Q: The target is an HTH asnC-type domain-containing protein, with this sequence: MPGRRAVVCQRGLVASTWSGPVRSFSGDFQISRRNAVQNLDEIDLKIITHLQDDARTSTARLAKEIGVARTTVISRIARLERDGVIAGYSLRLSREVIDGLVQAFVGITVEARSGPDVIRKLSKIVEIQTLCSVSGEFDYMLMLQAPSPARLDRLLDEIGSIEGVARTRTSVVLSRKIERGTQLF

The starting design is a 69-residue minibinder: SPHMYMIDRRDRPFLSALVYFYYYARQGDPRYREALREFRRELAALRGNEGYPEYREVLRALRRELLGE

Where do they meet?

A: All structures and binding outcomes here are computed, not measured. The binder's opening loop runs along the target strand from Thr168 to Ser171. Its first helix covers a hydrophobic patch of target Val102, Pro149, Leu152 and Val172, beside acidic Asp153 and Asp157, and its third helix reaches target Leu174. Throughout, residues numbered 99 or higher are the target's, and the rest are the binder's.

Q: Round 1 makes S16N and Y22H. What happens?

A: Ser16 hydrogen-bonds to Asp153, while Tyr22 rests against Leu174 and bonds to its backbone. The pair comes out ahead in the prediction and becomes the running best. His22 preserves the tyrosine's contacts, and Asn16 both bonds to and packs against Asp153. That closer fit may help, though neither change is tested alone.

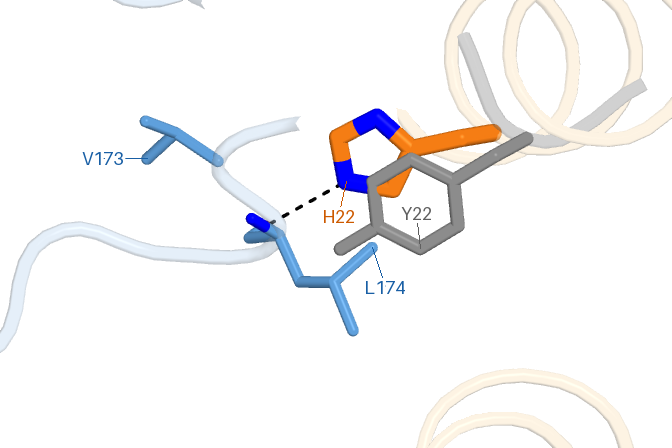
Y22H beside target Val173 and Leu174, with the old side chain gray, the new one orange and target residues blue. In every panel, a dashed line is a polar contact in that particular model; the text goes by what most predictions agree on, which may be fewer bonds.

Q: What about I7R and Y23M in round 2?

A: Ile7 pairs backbone to backbone with Thr170, and Tyr23 covers Val102 and Pro149. This variant is far less likely to bind, by the model, and is dropped. It has no reliable placement on the target, so contacts cannot explain the loss.

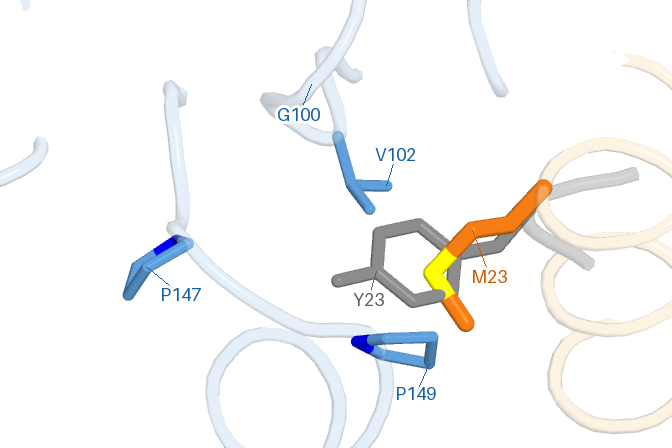
Y23M near target Gly100, Val102, Pro147 and Pro149.

Q: And round 3, R9N with V19I?

A: Arg9 contacts Gly160 and pairs with the backbone of Thr168; Val19 sits in the hydrophobic patch. The combination is predicted to be helpful and is carried forward. Asn9 keeps the backbone bond and nestles against Thr168, Ile19 touches Pro149, Leu152 and Val172, and Met6 gains a backbone bond to Arg169. A better-seated loop or a fuller patch could account for the gain.

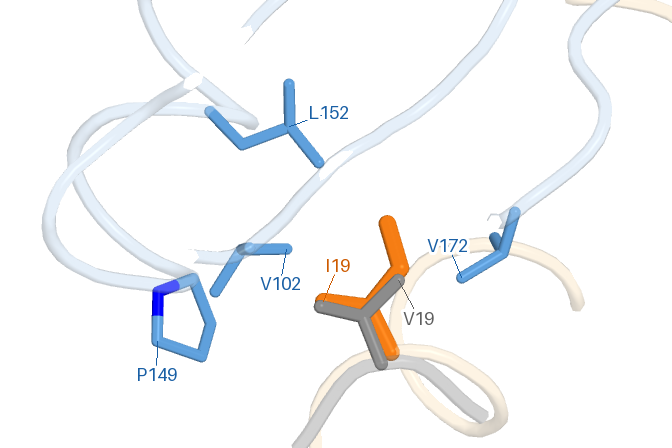
V19I among target Val102, Pro149, Leu152 and Val172.

Q: How do N16D and Y20E fare in round 4?

A: Asn16 bonds to Asp153, and Tyr20 lies on Pro149. The variant underperforms in silico, so the running best stands. Glu20 still reaches Pro149, but Asp16 puts a negative charge next to Asp153, and the two probably repel.

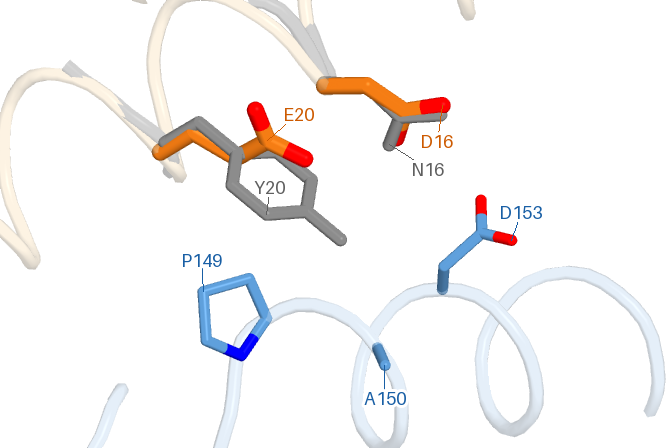
Y20E and N16D with target Pro149, Ala150 and Asp153.

Q: Round 5 brings H22V and L62A. What follows?

A: His22 and Leu62 both touch Leu174, and the histidine also bonds to its backbone. This design outperforms the running best in silico and replaces it. Val22 gives up that bond but contacts Val172 as well as Leu174, Ala62 still reaches Leu174, and Arg26 gains hydrogen bonds to Gln103 and the Leu101 backbone. The smaller side chains may let the helices settle more snugly.

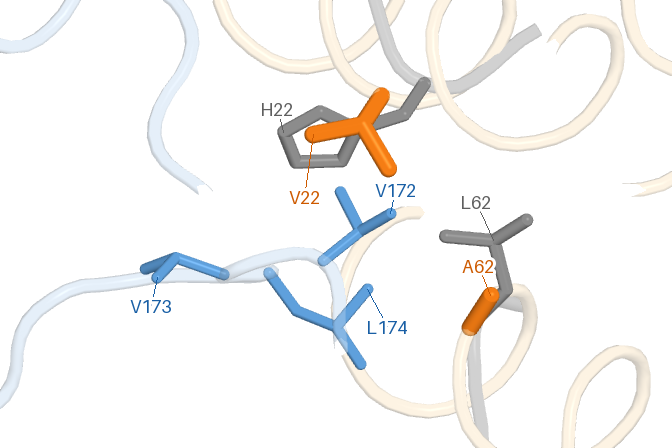
H22V and L62A around target Val172, Val173 and Leu174.

Q: What do M6F and Y20H do in round 6?

A: Met6 lies among Val106, Phe138, Met141 and the strand from Arg169 to Ser171; Tyr20 touches Pro149. The changes are predicted to be harmless, but bring no advance and are not kept. Phe6 covers much the same surface, and His20 stays on Pro149, which may explain the tie.

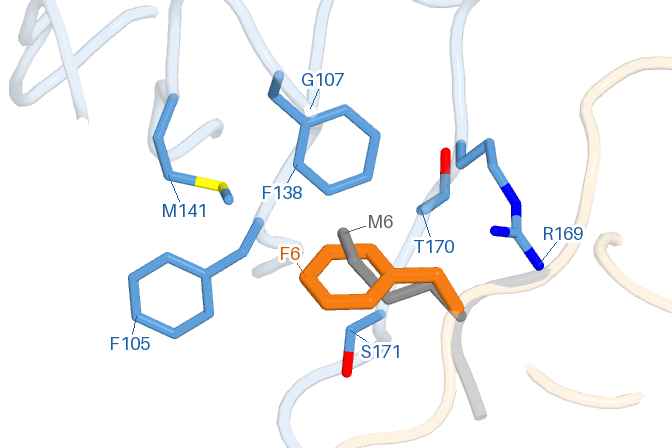
M6F with nearby target residues, including Phe138, Met141 and Arg169 to Ser171.

Q: And L15Y with A62I, in round 7?

A: Leu15 leans on Leu156 and Thr170, and Ala62 on Leu174. The pair comes out far behind in the prediction and is discarded. No dependable bound arrangement emerges. Both replacements are bulkier, so crowding is possible, but that is a guess.

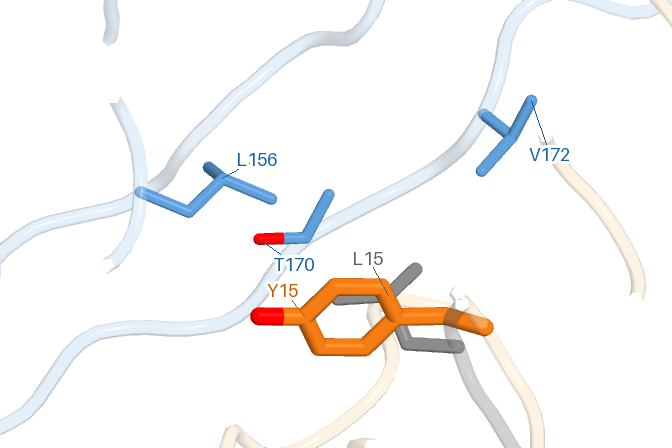
L15Y near target Leu156, Thr170 and Val172.

Q: Round 8 has R12S and A62G. How does it compare?

A: Arg12 forms salt bridges with Asp153 and Asp157, bonds to the Asp153 backbone and lies against Leu156. Ala62 touches Leu174. The changes are predicted to be very harmful and are left behind. Ser12 makes no lasting contact, Gly62 only grazes Leu174, and Asn16 loses Asp153. The missing charge pairing is a likely cause, though glycine may also loosen its helix.

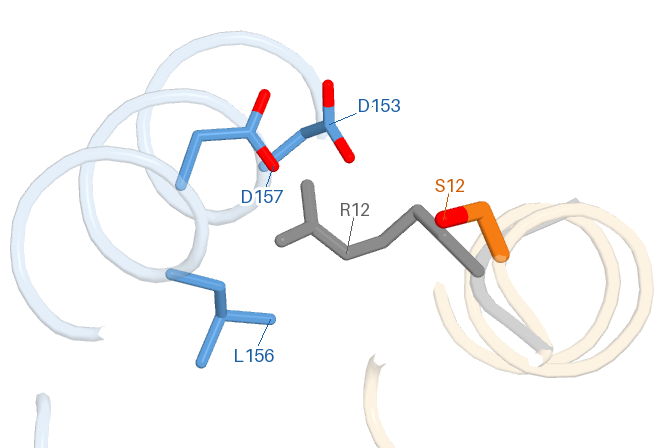
R12S facing target Asp153, Leu156 and Asp157.

Q: What of N16S and L66N in round 9?

A: Asn16 bonds and packs with Asp153, while Leu66 just brushes Leu174. By the model, the variant is much less likely to bind, and the running best stays. Ser16 retains only the hydrogen bond, Asn66 has no stable contact, and Leu67 meets Leu174 in place of Ala62. The third helix may have shifted unfavorably.

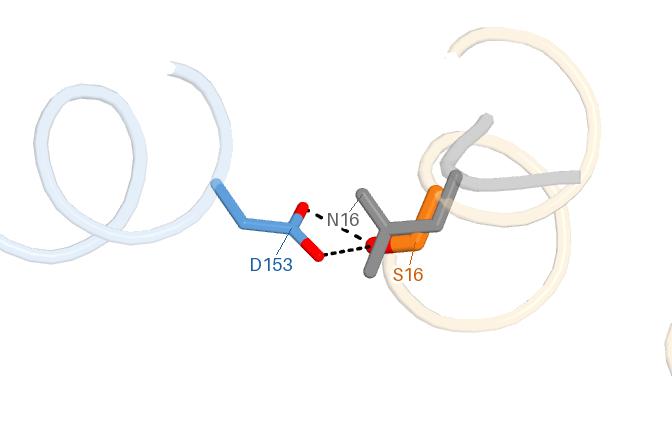
N16S beside target Asp153.

Q: Round 10 tries R12K and V58A. What is the result?

A: Arg12 bridges Asp153 and Asp157; Val58 has no persistent target contact. The pair comes out behind in the prediction and is set aside. Lys12 keeps the salt bridges but lacks the bond to the Asp153 backbone, and Asn16 again loses Asp153. Charge alone may not replace arginine's hydrogen bonding, although Ala58, still off the interface, could affect the binder's fold.

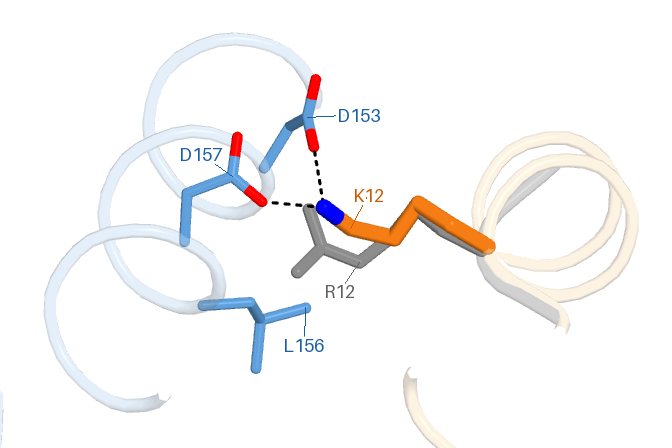
R12K with target Asp153, Leu156 and Asp157.

Q: And M4F with Y20L in round 11?

A: Met4 touches Glu137, and Tyr20 touches Pro149. The variant draws about level in silico, leaving the running best in place. Phe4 finds no steady partner, while Leu20 keeps Pro149. The Glu137 contact appears dispensable.

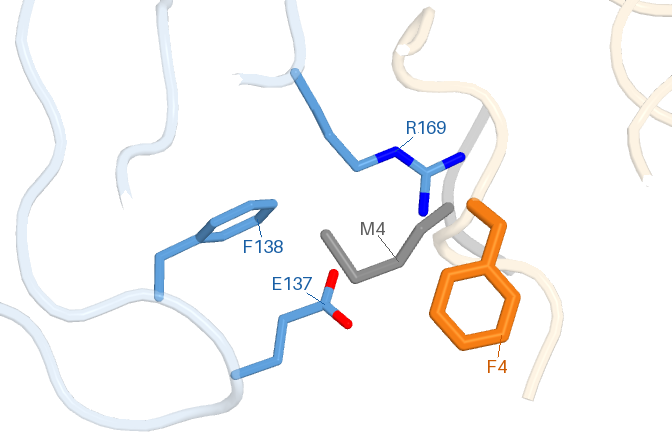
M4F near target Glu137, Phe138 and Arg169.

Q: What happens in round 12, with D8V and A61I?

A: Asp8 forms a salt bridge with Arg169, and Ala61 scarcely reaches Leu174. This design underperforms badly in silico and is dropped. Its position on the target is uncertain. Valine cannot form that salt bridge and isoleucine adds bulk, but no contacts show which matters.

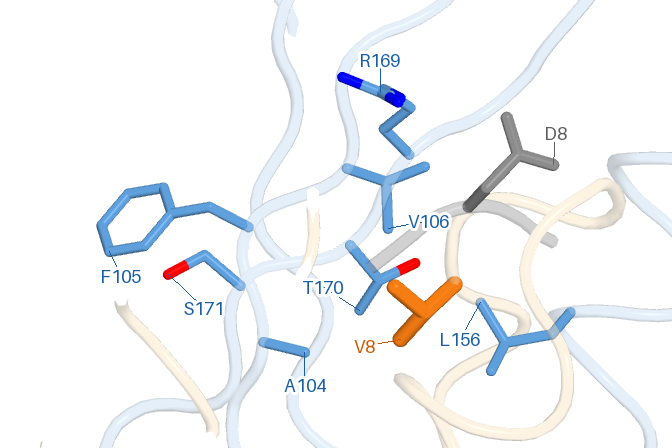
D8V, overlaid on the earlier design's pose, near target residues including Arg169, Thr170 and Ser171.

Q: How about R12Y and I19F in round 13?

A: Arg12 holds the acidic pair, and Ile19 fills the hydrophobic patch. Together the changes are predicted to be strongly harmful, and neither is kept. Tyr12 touches and bonds to Asp153 but forms no salt bridges. Phe19 leaves Val102 and extends to Asp153 and Leu156, while Asn16 loses Asp153 and Val22 loses Val172. Lost charge and extra bulk could both contribute.

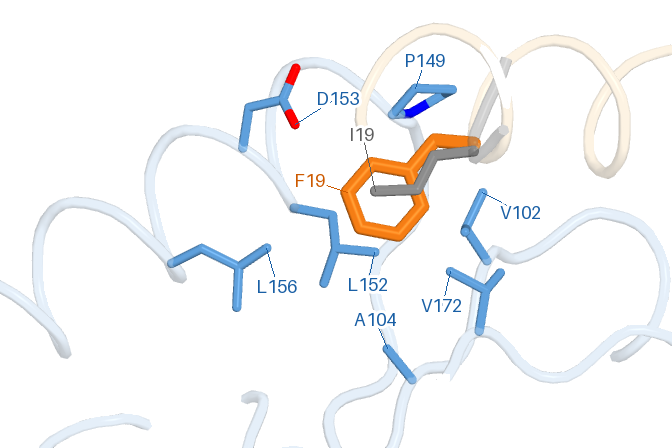
I19F among target residues including Val102, Pro149, Leu152, Asp153, Leu156 and Val172.

Q: Round 14 makes Y20V and A62W. Where does it land?

A: Tyr20 rests on Pro149, and Ala62 on Leu174. The variant comes out behind in the prediction and is not adopted. Both new residues keep those partners, but Glu65 stops packing against Ser175. The large tryptophan may nudge the third helix.

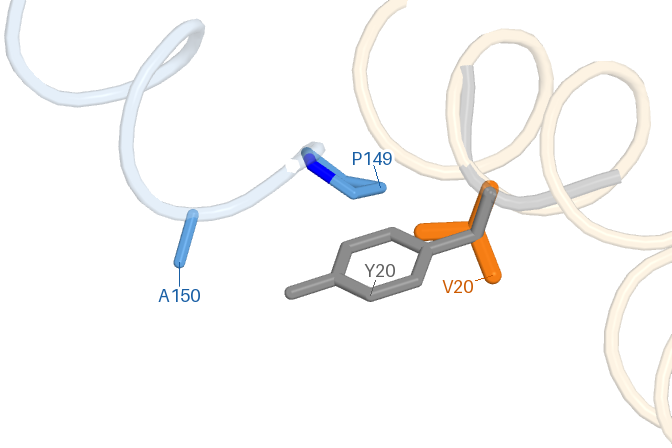
Y20V beside target Pro149 and Ala150.

Q: And N16S with Y20H, in round 15?

A: Asn16 engages Asp153, and Tyr20 lies on Pro149. The model makes this variant less likely to bind, so the running best holds. His20 keeps Pro149, and Ser16 bonds to Asp153 without packing against it. Arg12 loses Leu156, though Asn9 gains bonds to Thr168 and Thr170. Since Y20H is tolerated alongside M6F, serine is the likelier cause.

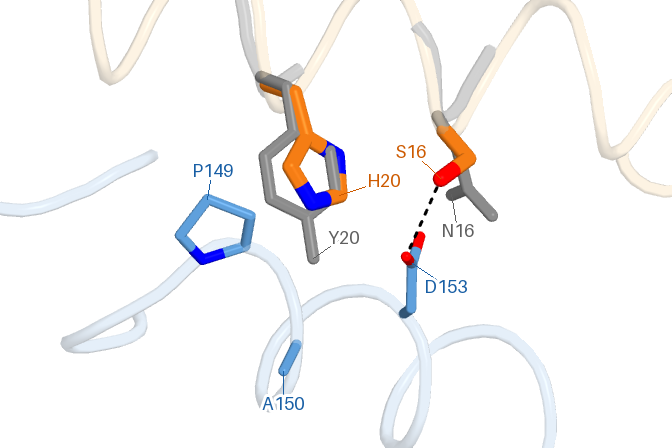
Y20H and N16S with target Pro149, Ala150 and Asp153.

Q: Which design is best overall?

A: The one from round 5, which comes out far ahead of the start in the prediction and has a confidently modelled interface. It carries R9N, S16N, V19I, Y22V and L62A: SPHMYMIDNRDRPFLNALIYFVYYARQGDPRYREALREFRRELAALRGNEGYPEYREVLRAARRELLGE

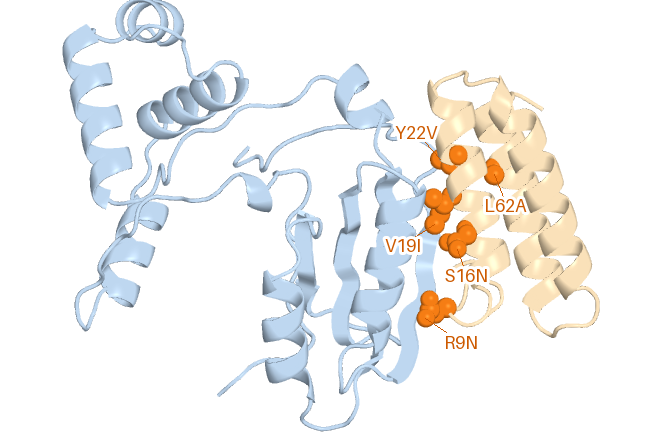
The whole final complex, with the target pale blue, the binder pale orange and side chains that differ from the start as orange spheres.

Q: What does this target want from a binder?

A: The changes come in pairs, so preferences at single positions are inferences. The predictions favor a loop that pairs with the target strand through the backbones of positions 7 and 9, with methionine or phenylalanine at 6 and Asp8 facing Arg169. At the target's acidic pair, they favor arginine at 12 and neutral asparagine at 16. Over the hydrophobic surface, they favor moderately sized Leu15, Ile19 and Val22, along with Tyr23 and a small alanine at 62. Arg26 and Glu65 supply polar contacts at the edge, while positions 4 and 20 seem to allow some variety.

The predictions argue against negative charge beside Asp153, replacing Arg12, and bulkier side chains at 15, 19, 61 or 62.